Substitutions in a minibinder against the anti-sigma B factor RsbW

The site on RsbW from an Armatimonadota bacterium posed a mixed chemical problem: a binder had to cover a greasy helical face while accommodating nearby acidic side chains and a loop rich in proline and glycine. All structures and changes in binding described here were computed, and none was measured.

Target sequence: MDSTSNGDGTAVELKIPCEPEYVGVARLMILGVASRMSFPYDQVEDLRLAVGEACTSAIGRSRQAGQDKSEITVKCLIQEGKLTIQVSDSVRGSNSEAAKHSGGSEPPEGGEISALLMEILVDEIRTESDPTAGTTVTMVKYLEGS

Starting sequence of the 74-residue binder: SGRDYTYEEFAALVRLILAARRRARGVPREEAIREYRAIREMLSALEAEASPRSRTALARIKDFLDQDFEPYLQ

Folding the sequences together gives this model.
């Protein structure tokens, strides 16, 4: 019987200042969520690193834009066999291409390294930027053997 | 001047770091630290030969290595 009930998903949300000292809080949230989902140790570590990089990228955008009151929102969508993590910032005027693939011979820039790290650490990644609403990075990790 | 490294070369470096972290769980701490130091030394050598653009990217990779191995460092 293949049934995924409507009540299967759970959402957990965290808001932190766009400052480096709070990134550890987001990593702790991911540790708790991923551990409860029985992700293997190395995948939990990959997810913690990925969310840390997404937060660090948002902080970089905030500093470049001079928006010291920006916030980061980390949402976890917990589903059977699947964790979706969305990292959103409220930085205006950013046109980040950080998650865009660049599978060529062109030398990457620092922002492209952030996208590279996240791309390798998770199964799926998507970035959406809005000059008036900010940037959202969506990352998906599937539980192996679920 | 200096060397530009490609996206694929940076991806290989990241994958090497992740493989090393995974090996670290199965070896004595002293051996994990030796591998970390060898990787860090290699990154520094690449950095010394790098163009300014690639040097900045390598510095980010070096920071990632340090962050990934923090539980093993003093």
């Amino acid at each position: 019987m293949d049934s995924t009930s409507n009540g299967d998903g759970t959402a957990v949300e965290l808001k932190i200042p766009c400052e480096p000292e709070y990134v550890g809080v987001a990593r702790l949230m991911i540790l708790g969520v991923a551990s409860r989902m029985s992700f293997p140790y190395d995948q939990v570590e990959d997810l913690r690193l990925a969310v840390g990089e997404a937060c660090t990228s948002a902080i970089g955008r905030s500093r470049q834009a001079g928006q010291d009151k920006s916030e980061i929102t980390v949402k976890c969508l917990i589903q059977e066999g699947k964790l979706t993590i969305q990292v959103s910032d409220s930085v205006r005027g950013s046109n980040s291409e950080a998650a865009k693939h660049s599978g060529g011979s062109e030398p990457p820039e620092g922002g492209e390294i952030s996208a590279l790290l996240m791309e390798i650490l998770v199964d799926e990644i998507r970035t959406e930027s809005d000059p008036t609403a900010g940037t959202t990075v969506t990352m998906v990790k599937y539980l192996e053997g679920s | 001047s200096g060397r530009d490294y490609t996206y694929e070369e940076f991806a290989a470096l990241v994958r090497l770091i992740l493989a090393a972290r995974r090996r670290a769980r199965g070896v004595p701490r002293e051996e994990a630290i030796r591998e970390y130091r060898a990787i860090r030394e290699m990154l520094s050598a690449l950095e010394a030969e790098a163009s300014p653009r690639s040097r900045t990217a390598l510095a980010r990779i070096k920071d990632f290595l340090d962050q990934d191995f923090e539980p093993y460092l003093q």

The binder's first and third helices lay against target I113, L116, L117, I120 and L121, with its N-terminal end reaching the loop around target P107. Each mutant was compared with the parent sequence, meaning the best design up to that point. All substitutions were in the binder.

I61L changed a third-helix residue that rested on target I113. Predicted engagement with the target was impaired. The leucine only grazed target L117, suggesting that the position of isoleucine's branch mattered more than hydrophobicity alone.

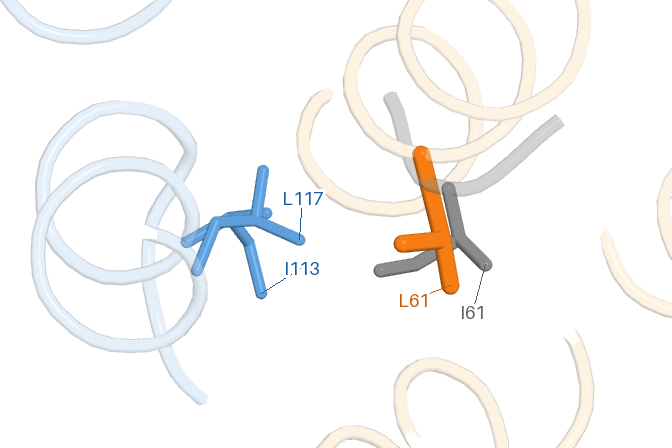
I61L near target I113 and L117, with the old side chain gray, the new one orange and target residues blue, as in all close-ups. Only one of the repeated predictions is pictured each time, with dashes for its possible hydrogen bonds; the text follows the consensus of the predictions, so the two can differ.

F64A removed a third-helix ring that lay against target L49 and L117. Computed affinity came out far behind the parent's. No reliable complex was modelled, probably because a methyl group could not fill the space between those leucines.

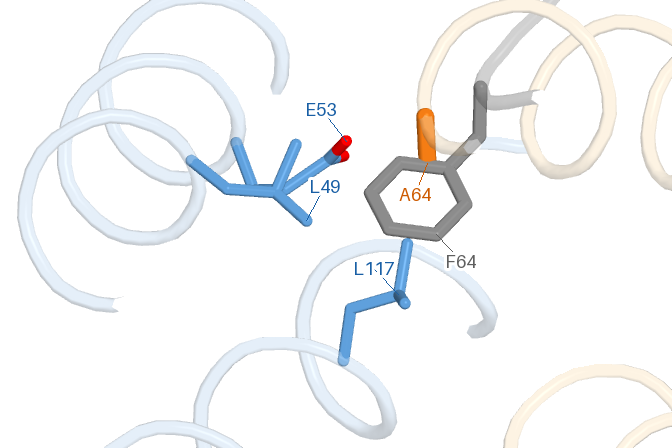
F64A near target L49, E53 and L117.

D4F/R60A replaced an N-terminal loop residue touching target P107 and a third-helix arginine that paired with target E53, hydrogen-bonded to S114 and leaned on I113. The pair seemed to disfavor predicted complex formation. The binder's placement became uncertain; losing the arginine's polar contacts was a plausible cause, though neither substitution was isolated.

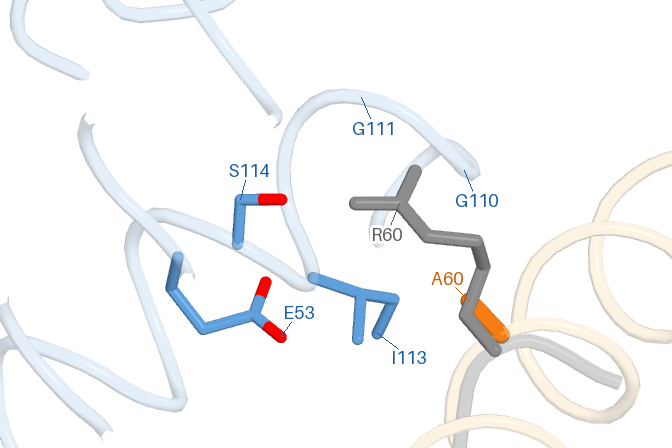
R60A near target E53, I113 and S114.

F10R/R21L altered two first-helix residues: F10 covered target P108 and I113, while R21 formed salt bridges with target D42 and D46. Modelled binding weakened. No clear arrangement emerged, and either putting charge on a nonpolar patch or removing the salt bridges could have been responsible.

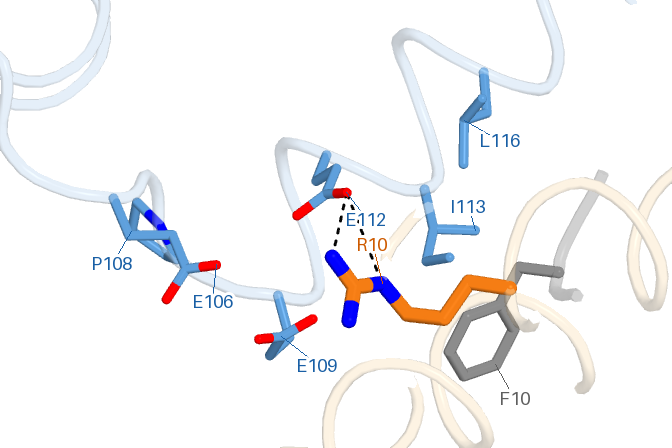
F10R near target P108, I113 and L116.

D4N neutralized the loop aspartate beside target P107. This mutant was predicted to bind about as tightly as the parent, which was retained. Asparagine made the same contact, so the charge appeared dispensable.

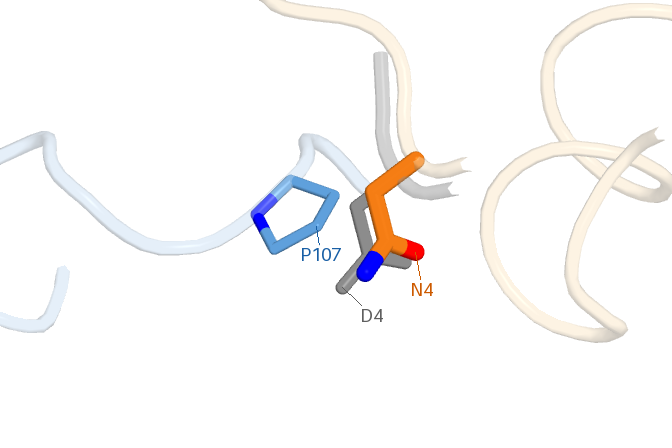
D4N beside target P107.

E8S/R60H changed a first-helix glutamate with no lasting target contact and the arginine that met target E53, I113 and S114. Predicted engagement was greatly enhanced, and this mutant became the parent sequence. H60 hydrogen-bonded to target E53 and nestled against I113 and S114, while S8 had no persistent partner. Elsewhere, binder R53 left target E109, and binder D68 came near the like-charged target E45. A compact polar ring may have suited the boundary between acid and hydrophobic surface, but the gain belonged to the pair.

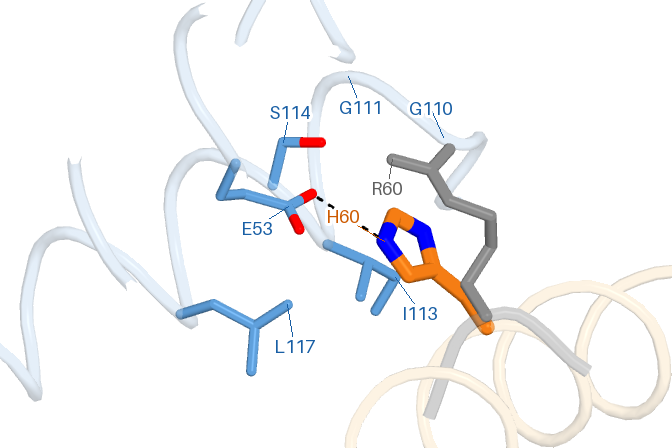
R60H near target E53, I113, S114 and L117.

V14Y enlarged a first-helix valine seated on target L117 and I120. Computed affinity fell well behind. Tyrosine additionally reached target I113 and L116, but binder Y7 lost its hydrogen bond to target E119, and H60 drew away from target S114. The bulky ring probably wedged the surfaces apart despite touching more residues.

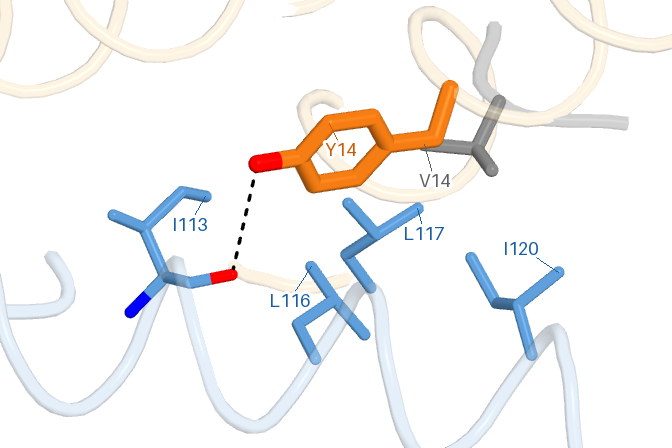
V14Y near target I113, L116, L117 and I120.

R25M replaced a first-helix arginine that touched target Y41 and paired with D42. Predicted complex formation seemed unaffected, and the parent was kept. Methionine lay against both residues, suggesting that a long side chain could serve here without a salt bridge.

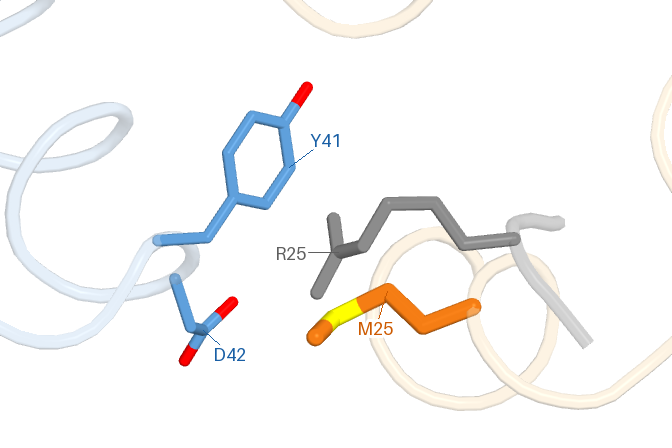
R25M near target Y41 and D42.

H60L/Q74L changed the histidine contacting target E53, I113 and S114, along with the C-terminal glutamine, which had no regular partner. Modelled binding weakened sharply. No dependable complex was found. Leucine could not hydrogen-bond to target E53, a likely cost, although a contribution from Q74L was not excluded.

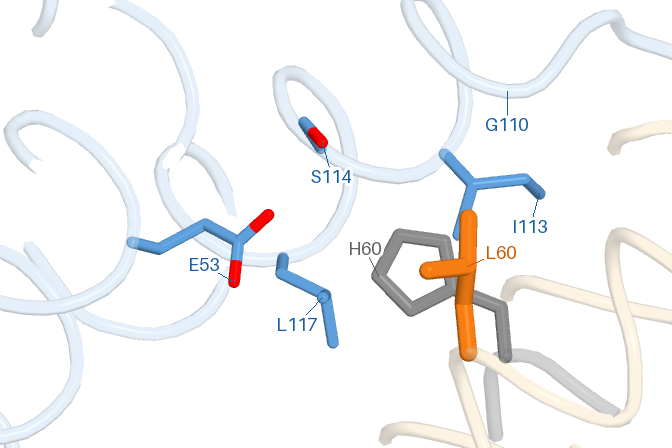
H60L near target E53, I113 and S114.

R15F/R21M replaced two first-helix arginines. R15 rested on target I120, and in this parent R21 paired with target E45, touched L49 and sat near the like-charged R48. The mutant was predicted to bind much less tightly. F15 scarcely reached target I120, M21 kept only the contact with target L49, and binder R22 left target D42. Removing two positive charges beside an acidic surface may have been the cause.

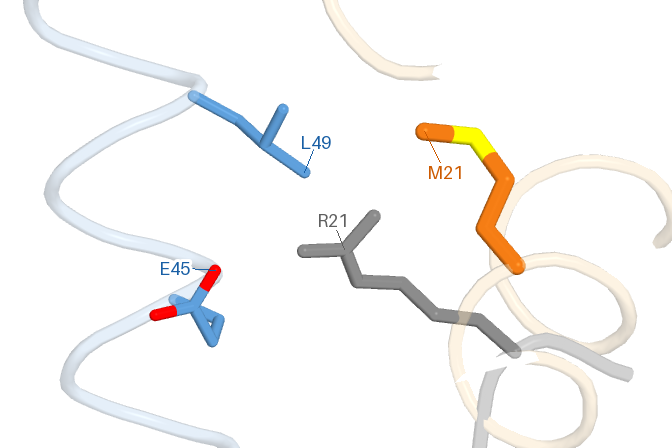
R21M near target E45 and L49.

F10M exchanged the first-helix ring on target P108 and I113 for a flexible chain. Predicted engagement was impaired. Methionine touched the same two residues, so the contacts did not explain the loss; a flat ring may simply have fitted the proline better.

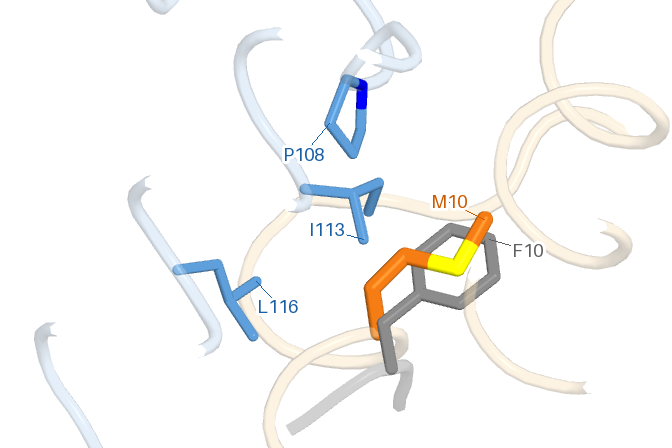
F10M near target P108, I113 and L116.

F10K put a charged chain in place of that same ring on target P108 and I113. Computed affinity came out behind. The binder adopted a different pose, with K10 pairing with target D46, touching I120 and approaching the like-charged K141. The original nonpolar patch presumably offered the charge no partner.

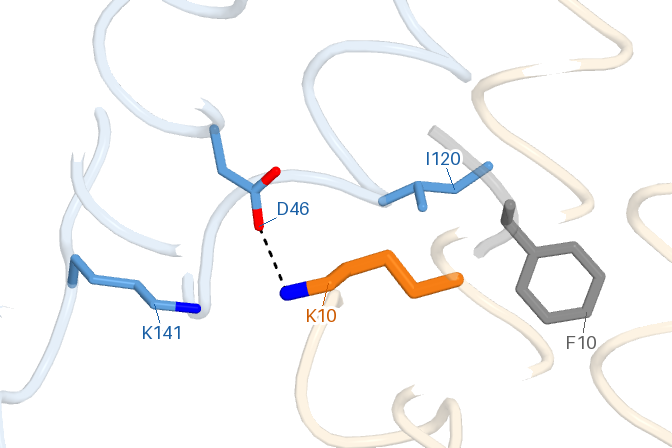
F10K near target D46, I120 and K141, with the parent laid onto the mutant's pose.

D68E lengthened a third-helix aspartate that paired with target R48 while lying close to E45. The substitution seemed to strongly disfavor predicted complex formation. The binder had no well-defined placement, leaving the cause unclear, though the longer reach might have shifted the carboxylate toward the neighboring acid.

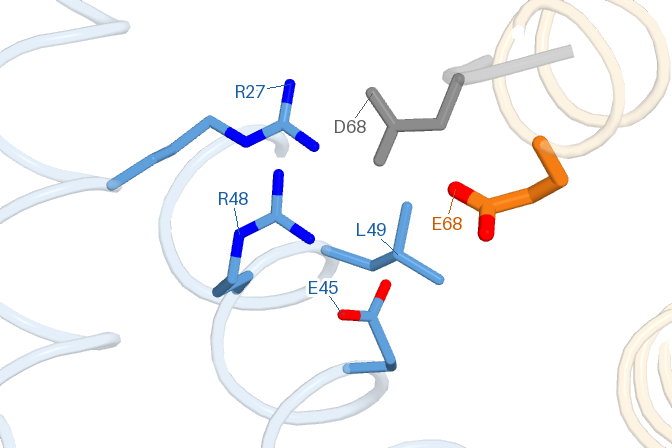
D68E near target E45, R48 and L49, with the mutant laid onto the parent's pose.

L18W enlarged a first-helix leucine that touched target L121. Modelled binding strengthened, and this mutant became the parent sequence, retaining E8S/R60H. The tryptophan settled on target I120. Binder Y7 gained contact with target E112, A11 with target L116, and R21 with the backbone of target I120, while the contacts of Y7 with target E119, R15 with target I120 and R22 with target D42 were lost. The broad indole probably reseated the helix more favorably.

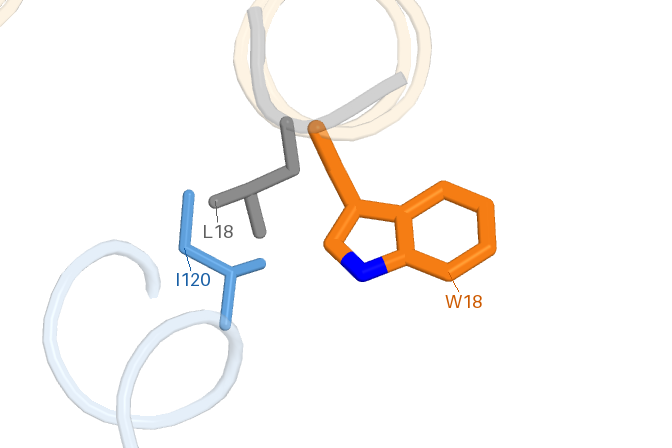
L18W beside target I120, with the parent laid onto the mutant's pose.

Y7L/F10L removed two aromatic rings from the first helix. Y7 touched target H101, G104, P108, E112 and L116 and shared a backbone hydrogen bond with target E106; F10 covered target P108 and I113. The mutant was predicted to bind far less tightly. No convincing complex formed, perhaps because two leucines gave the target loop too little surface to rest on.

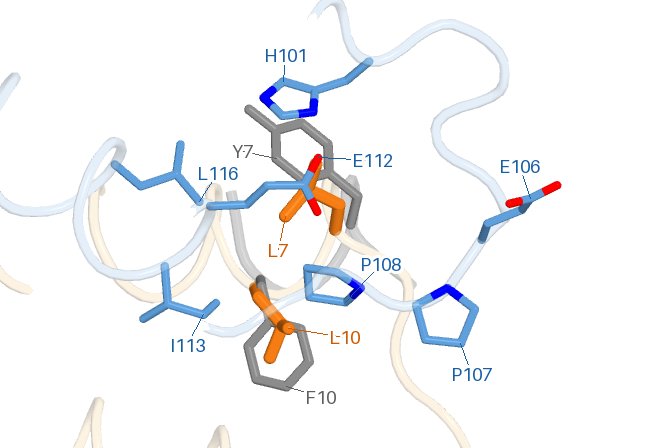
Y7L/F10L near target H101, P108, I113 and L116, with the mutant laid onto the parent's pose.

H60W/D68V changed two third-helix residues. H60 hydrogen-bonded to target E53 and touched I113, S114 and L117, while D68 now lay on target L49 near D46. Predicted engagement was severely impaired. The pose was unresolved; crowding by tryptophan was plausible but could not be separated from the loss of the aspartate.

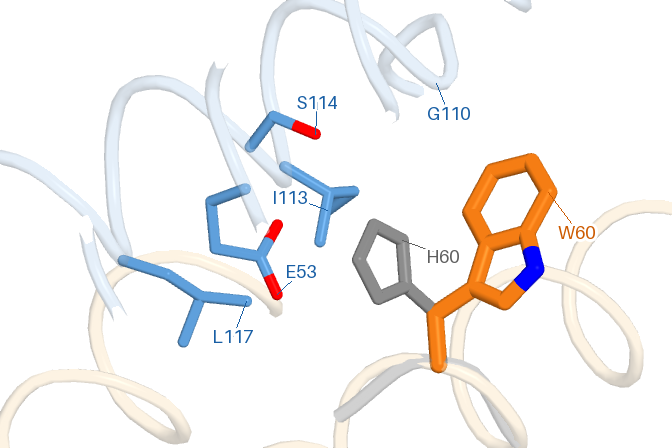
H60W near target E53, I113, S114 and L117, with the mutant laid onto the parent's pose.

F10L alone replaced the ring on target P108 and I113. Computed affinity came out far behind. Leucine kept target P108 but lost I113, and the backbone hydrogen bonds from binder Y7 and S8 to target E106 and G104 disappeared. New contacts, including a hydrogen bond from binder W18 to target D46, did not compensate. The phenyl ring probably held the helix in register with the loop. Because F10L was so costly by itself, the effect of Y7L remained unknown.

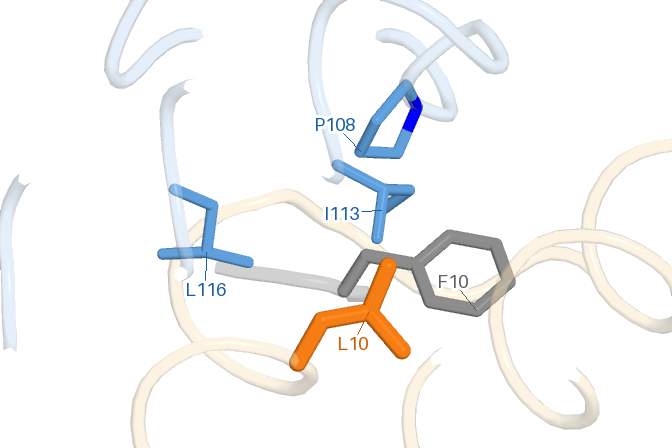
F10L near target P108, I113 and L116.

The best design overall carried E8S/L18W/R60H and was predicted to bind far better than the starting sequence, with a confidently modelled interface.

Final sequence: SGRDYTYSEFAALVRLIWAARRRARGVPREEAIREYRAIREMLSALEAEASPRSRTALAHIKDFLDQDFEPYLQ

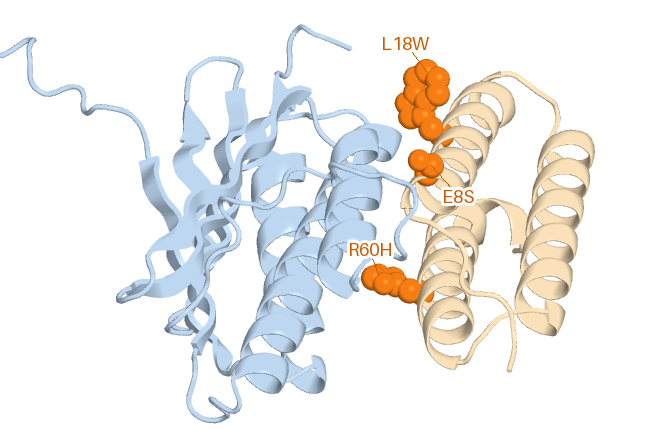
The final complex, with the target pale blue, the binder pale orange and side chains that differ from the start shown as orange spheres.

The predictions favored a binder that covered the target's hydrophobic face with closely fitted side chains: phenylalanine at binder position 10 across target P108 and I113, a compact valine at 14, tryptophan at 18 on target I120, isoleucine at 61 on target I113, and phenylalanine at 64 over target L49 and L117. At the polar border they favored histidine at 60 toward target E53, tested alongside serine at 8, and aspartate over glutamate at 68. Binder Y7 lay along the target loop and R21 faced the acidic patch, though neither was varied alone. Positions 4 and 25 tolerated the uncharged asparagine and methionine, respectively. The changes to avoid were aliphatic or charged side chains at 10, a bulky ring at 14, leucine at 61, a small residue at 64 and a longer acid at 68.